# Edits to a minibinder against Paenibacillus sigma-70

The target was the RNA polymerase subunit sigma-70 from Paenibacillus, possibly a single domain of it. Sigma factors direct bacterial RNA polymerase to promoters.

Target sequence: MTDRELFDTYRRDVYYLCHYMLHNAADAEDICQEVFLKAFQTDRQGVERIKPWLLRIAVNMCKSHLDRRKRGVLKELKHFLLERRRDSEAADEALERKENELETELWLRALPVKNRTVMTLRYIHELSLQEIAETLNIPPGTVKSRLNRGLRQMRKESGKNNPNLKGAECLE

Starting binder, 69 residues: SKKAEKEFYKYFIEKTASFATKKIKKAGSKKHLKKLNKFVNKVAKKGAYNRKSYVKLLVLVDDILNKIQ

The predicted pose of the binder on its target:
């Protein structure tokens, strides 16, 4: 498969995966471009499954971008707090507690993204549970539990707009 | 923009419907295929390419796949 064929075949899949993970169209365009640049520079001769391989590059780059985004937020908060106080030990402890709280909050927010990522790989990219596990480097049981949690969230959302109807029941 | 959101959910709805169609055809279930197509055609007729429609599609597909598994 040539570089042009690879791009033409998978560019939309990679873009929408990145967009779904990053929630930012401009960042998704940038990361998508980086994914293909890396793929063009990589020897693909030993790759049996091109699509899972490419999506793994995309997921890893999106994860790295999200980590940079989180670190930037913490750096700005640290700078703001240090400017308000000089060399107080109490201020240092407050900063450390706030960093821990922000880290915990960011991990809670990332949990819905992890569930949605697995759902996207399953329903949009048609990967098997085993292929998803390999792509994300997680156990297959974790894939199944994330899918189940994501589907439970979707069923709950589906019922909120019409308490007498649920998604499947509306269609029957 | 609303146009971009519509294109986003149209892509997601079409891809998920394609995935489900392949699974339903492999199982030979004409009943479930008709149900899926009715939903997709209704979305297309209304132009309702939005999150609410996609969530309903995911629930429908999961229900169908559990029944044919």
């Amino acid at each position: 498969m040539t570089d042009r064929e690879l791009f033409d075949t998978y560019r939309r899949d990679v873009y929408y995966l990145c967009h779904y993970m990053l929630h930012n169209a401009a960042d998704a365009e940038d990361i998508c471009q980086e994914v293909f640049l890396k793929a063009f520079q990589t020897d693909r001769q030993g790759v049996e499954r091109i699509k899972p391989w490419l999506l793994r590059i995309a997921v890893n780059m999106c994860k790295s971008h999200l980590d940079r985004r989180k670190r930037g937020v913490l750096k700005e908060l640290k700078h703001f707090l240090l400017e308000r106080r000089r060399d107080s030990e109490a201020a240092d402890e407050a900063l450390e507690r706030k960093e821990n709280e922000l880290e915990t909050e960011l991990w809670l927010r990332a949990l819905p993204v992890k569930n949605r990522t697995v759902m996207t790989l399953r329903y949009i990219h048609e990967l098997s549970l085993q292929e998803i596990a390999e792509t994300l480097n997680i156990p297959p049981g974790t894939v199944k539990s994330r899918l189940n949690r994501g589907l439970r969230q979707m069923r709950k959302e589906s019922g909120k707009n019409n308490p007498n109807l649920k998604g499947a029941e509306c269609l029957e | 923009s609303k146009k971009a959101e519509k294109e986003f959910y149209k892509y997601f709805i079409e891809k998920t419907a394609s995935f489900a169609t392949k699974k339903i055809k492999k199982a030979g279930s004409k009943k479930h295929l008709k149900k899926l197509n009715k939903f997709v055609n209704k979305v297309a007729k209304k132009g309702a390419y939005n999150r609410k429609s996609y969530v309903k599609l995911l629930v429908l597909v999961d229900d169908i796949l559990n029944k044919i598994q």

The site was mostly helical. Binder helix 1 lay across target Y16, H19 and Y20 and the stretch from R122 to E126. Binder helix 3 met target Y123 and the helix carrying L151, M154, R155, E157 and S158. All structures and binding changes were predicted computationally, and none was confirmed by measurement.

## The aromatic patch and target E157

The first mutant combined F8L and K23R. Binder F8 had rested against target Y16, H19 and Y20, and binder K23 near the similarly charged target R122. Predicted binding was enhanced over the start, and both edits were kept. L8 still met target Y16 and H19, while R23 remained near R122 but added a salt bridge to target E126. Either edit could have been responsible.

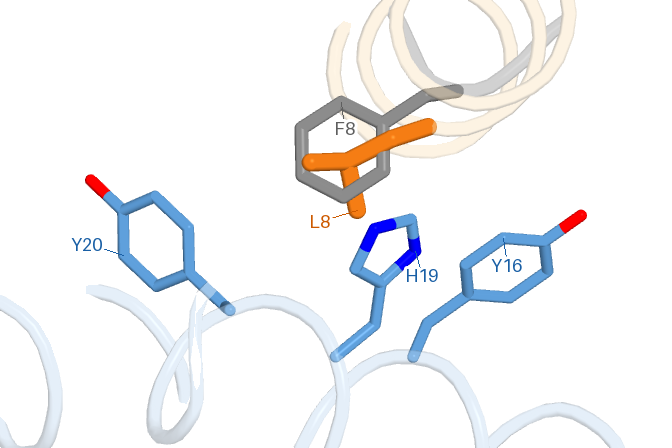
F8L beside target Y16, H19 and Y20, with the old side chain gray, the new one orange and target residues blue. In every panel, a dashed line is a polar contact in that particular model; a bond that most other predictions lack is treated as absent in the text.

R51H replaced a binder arginine that formed a salt bridge with target E157. The computed consequence for complex formation was a gain, and the edit was retained. H51 hydrogen-bonded to E157, although binder V55 lost contact with that residue. A compact polar ring may have suited this spot better than a long, flexible cation.

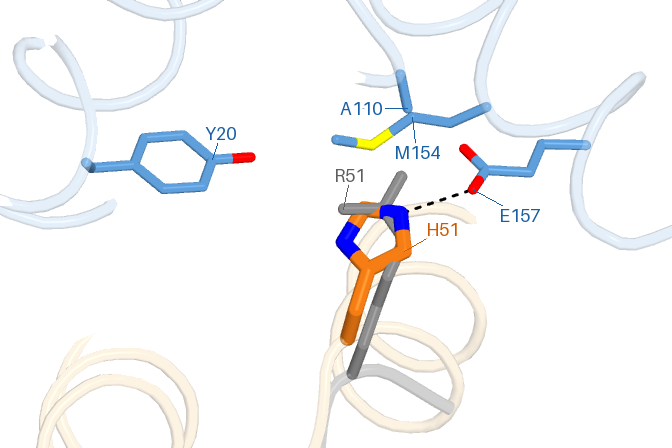
R51H with target M154 and E157.

F12M changed a binder ring that touched target Y16, Y20, T120 and I124. Carrying it, the binder was predicted to be stronger than the best design so far, which it replaced. M12 kept only target Y20 and I124. Binder L8 gained target Y20, while binder Y11 lost target R12 and binder T16 loosened from target Y123. Flexible methionine may have let the neighboring side chains settle more comfortably.

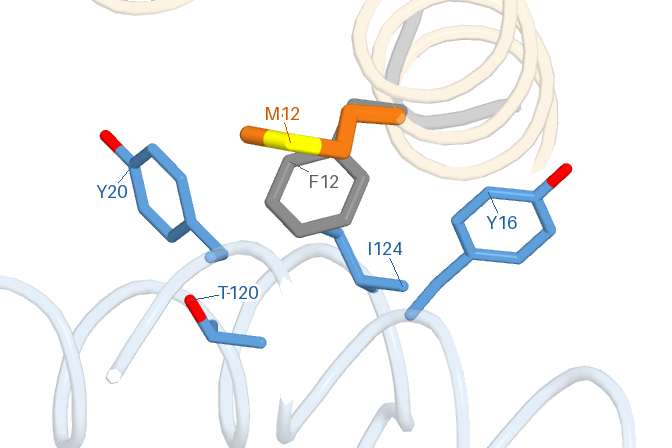
F12M among target Y16, Y20, T120 and I124.

L8H was examined next, where the binder leucine now touched target Y16, H19 and Y20. Predicted binding was diminished, so leucine stayed. H8 hydrogen-bonded to target H19 and still met Y16, but lost Y20. The polar bond apparently did not make up for the lost hydrophobic packing.

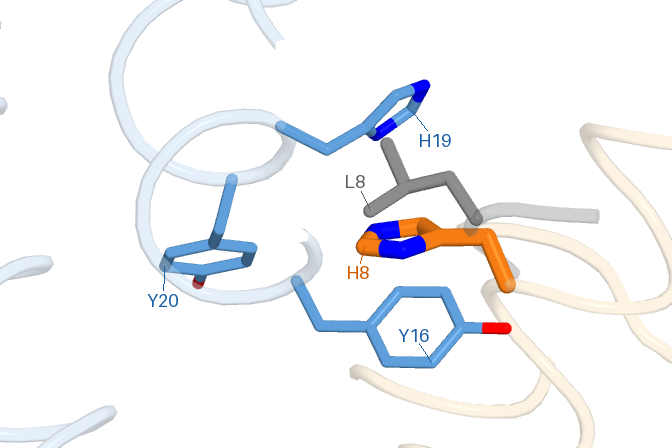
L8H beside target Y16, H19 and Y20.

L8F was then paired with F19D. Binder L8 occupied that same aromatic patch, and binder F19 lay against target R122, Y123 and E126. The modelled result was a large loss, and both edits were dropped. No reliable pose emerged. Because phenylalanine at position 8 had been accommodated in the starting design, F19D was the likelier cause: it removed a broad nonpolar surface and put an acid near target E126. It was not tested alone.

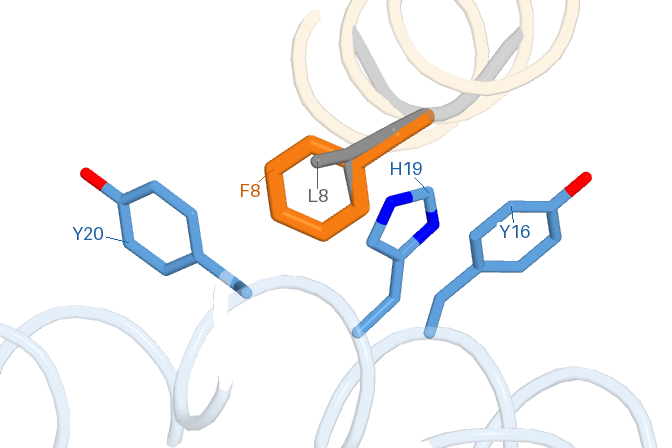
L8F, laid onto the earlier design's pose, with target Y16, H19 and Y20.

## Around target R155, R122 and A25

E7F and D63E came together. Binder E7 only grazed target Y16, whereas binder D63 formed a salt bridge with target R155. This mutant was predicted to bind far more weakly than the best design so far and was discarded. F7 remained marginal, and E63 held no stable contact. The longer acid may have been misplaced for the bridge, though F7 could also have contributed.

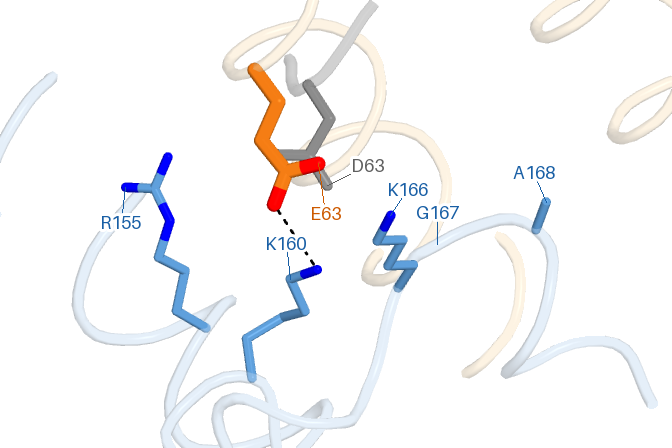
D63E with target R155, K160 and K166.

R23I replaced the binder arginine that lay near target R122 and bridged to target E126. Predicted binding was essentially unaffected, and arginine was kept. I23 made no lasting contact, and the pose shifted. Losing the attraction to E126 may have been offset by relief of the repulsion from R122.

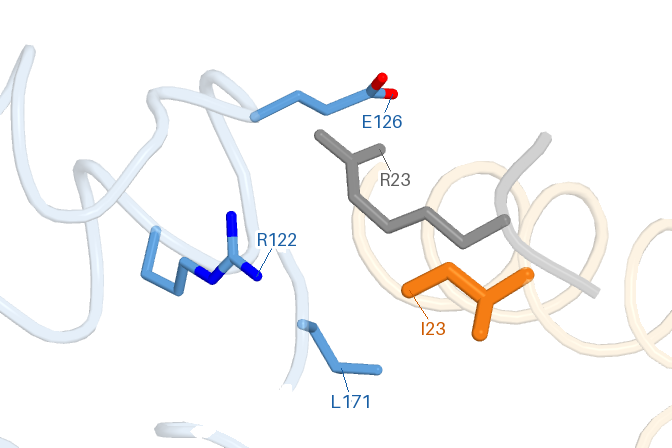
R23I near target R122 and E126.

The next mutant carried T16I and D63W. Binder T16 had brushed target Y123 and I124, and binder D63 had paired with target R155. The calculations indicated a large loss, and neither edit was adopted. I16 packed against Y123 and I124, and binder Y54 gained target Y20, but W63 merely skimmed target A168. Loss of the R155 bridge was again a plausible cause, although it was not isolated.

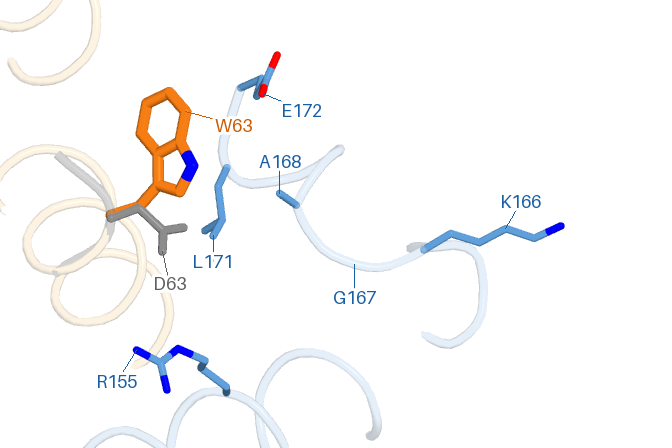
D63W with target R155 and A168.

A4E was combined with T16V. Binder A4 had made only glancing contact with target H19 and A25, as had binder T16 with target Y123 and I124. The mutant was expected to bind more strongly and became the best design so far. E4 reached target A25, V16 stayed in light contact, and binder Y54 gained target I124. The longer reach at position 4 or the removal of a hydroxyl at 16 might have helped, but their shares were unresolved.

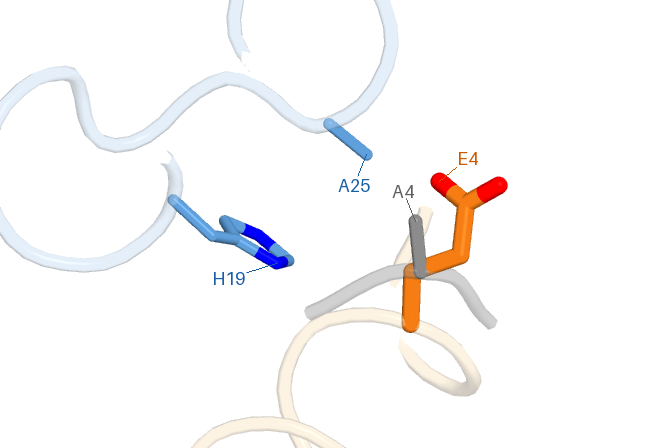
A4E beside target H19 and A25.

## Target E157 and the edges of the site

R23K and H51R restored two starting residues. Binder R23 had bridged to target E126 near R122, and binder H51 had both packed against and hydrogen-bonded to target E157. Computed binding was diminished, and the reversions were rejected. K23 lost the bridge but stayed near R122. R51 regained its salt bridge, and binder V55 again touched E157. This agreed with the earlier preference for histidine, though lysine may have shared the cost.

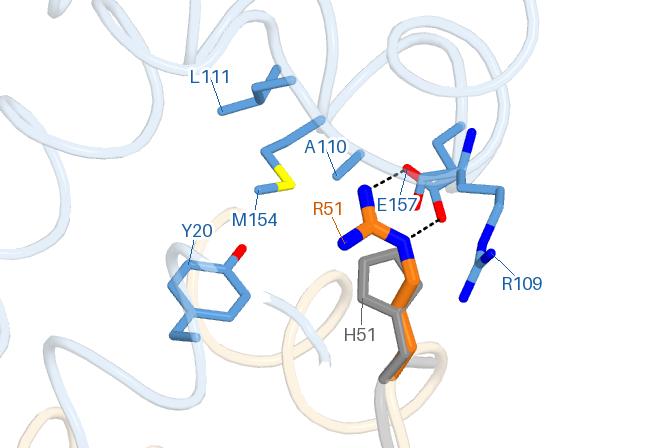
H51R with target M154 and E157.

K56Y altered a binder lysine at the fringe of target S158. It made no appreciable difference to modelled complex formation and was not carried forward. Y56 lay against target S158 and P163, and binder V55 gained target E157. These added peripheral contacts appeared to be worth little.

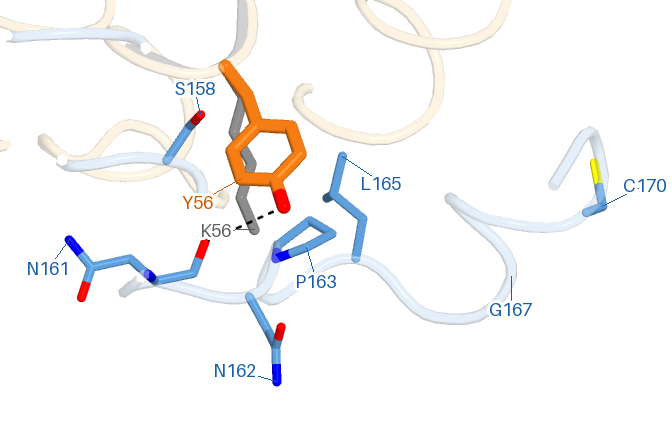
K56Y beside target S158 and P163.

E7D shortened the binder acid that grazed target Y16. With it, the binder was predicted to be no different from the best design so far, so glutamate remained. D7 was just as marginal, which probably explained why its length mattered little.

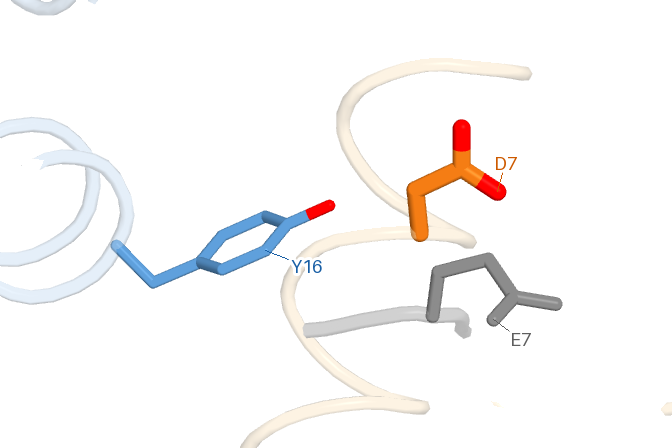
E7D near target Y16.

## Around target Y123 and I124

L58F enlarged a binder residue that contacted target Y123 and M154. Predicted binding was about unchanged, and leucine was retained. F58 additionally reached target M119 and L151. Binder Y54 moved from target I124 to M154, and binder V55 gained target E157. The pocket seemed to accept either hydrophobic side chain without rewarding extra bulk.

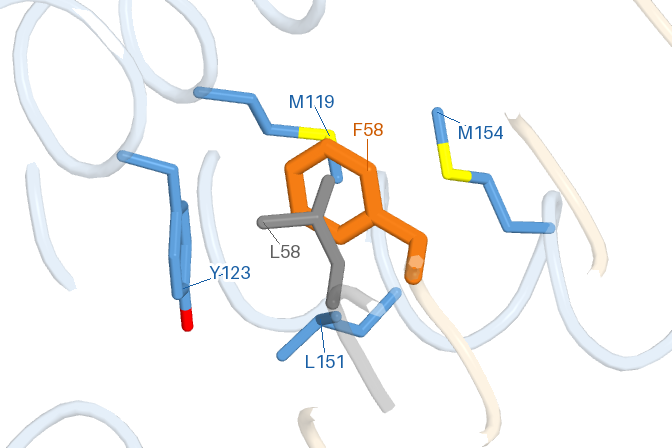
L58F among target M119, Y123, L151 and M154.

Y11L replaced a binder tyrosine that lay against target R12, Y16 and I124 and hydrogen-bonded to target D13. The computed consequence was a large loss, so tyrosine stayed. The mutant could not be placed on the target with confidence. Leucine lacks both the flat ring and the hydroxyl, so the packing, the hydrogen bond or both probably anchored helix 1.

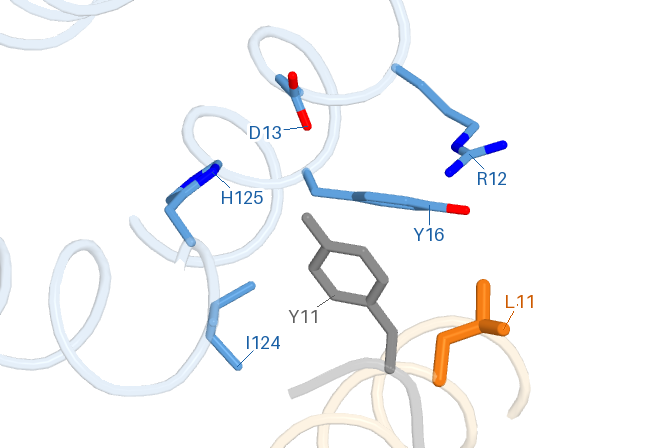
Y11L with target R12, D13, Y16 and I124.

## Outer positions on helices 1 and 3

E4Q removed the charge from the binder residue resting on target A25. The mutant was expected to bind about as well as the best design so far and was set aside. Q4 kept the same contact, suggesting that charge was unimportant there.

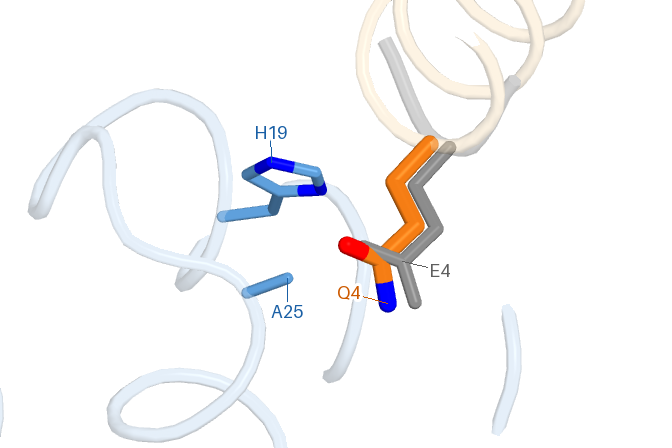
E4Q beside target H19 and A25.

S53D changed a binder serine that had no persistent target contact. Modelled binding was essentially unaffected, and serine was kept. D53 also stayed out of contact. Elsewhere, binder V59 and D63 engaged target K160, binder N66 hydrogen-bonded to the backbone of target G167, and binder H51 lost its packing against target E157. These rearrangements had no evident link to the edit.

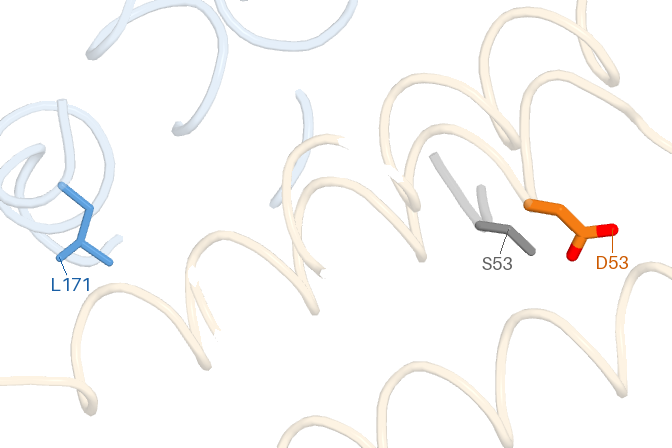
S53D with target L171.

## The resulting complex

The best design overall carried A4E, F8L, F12M, T16V, K23R and R51H. It was predicted to bind far better than the start, with a confidently modelled interface.

Final sequence: SKKEEKELYKYMIEKVASFATKRIKKAGSKKHLKKLNKFVNKVAKKGAYNHKSYVKLLVLVDDILNKIQ

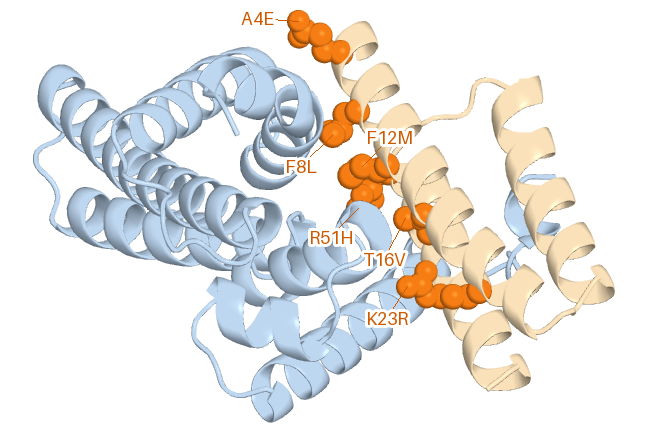
The whole final complex, with the target pale blue, the binder pale orange and side chains that differ from the start as orange spheres.

## What the target favored

On binder helix 1, the predictions favored tyrosine at 11, against target R12, Y16 and I124 and bonded to D13. They favored flexible nonpolar residues beside target Y20: methionine at 12 and leucine at 8. Phenylalanine at 19, over target R122, Y123 and E126, also appeared worth keeping, though the evidence came from a paired edit.

On binder helix 3, they favored histidine at 51 for target E157, and leucine or phenylalanine at 58 for target Y123 and M154. Aspartate at 63 probably supplied the right reach for target R155. Binder V55, V59 and D62 completed this face but were never varied. The single edits at binder positions 4, 7, 23, 53 and 56 made little predicted difference.

The predictions argued against leucine at binder position 11, histidine at 8 and arginine at 51. Less certainly, they argued against an acid at 19 and longer or bulkier residues at 63. Additional contacts alone did not reliably improve predicted binding.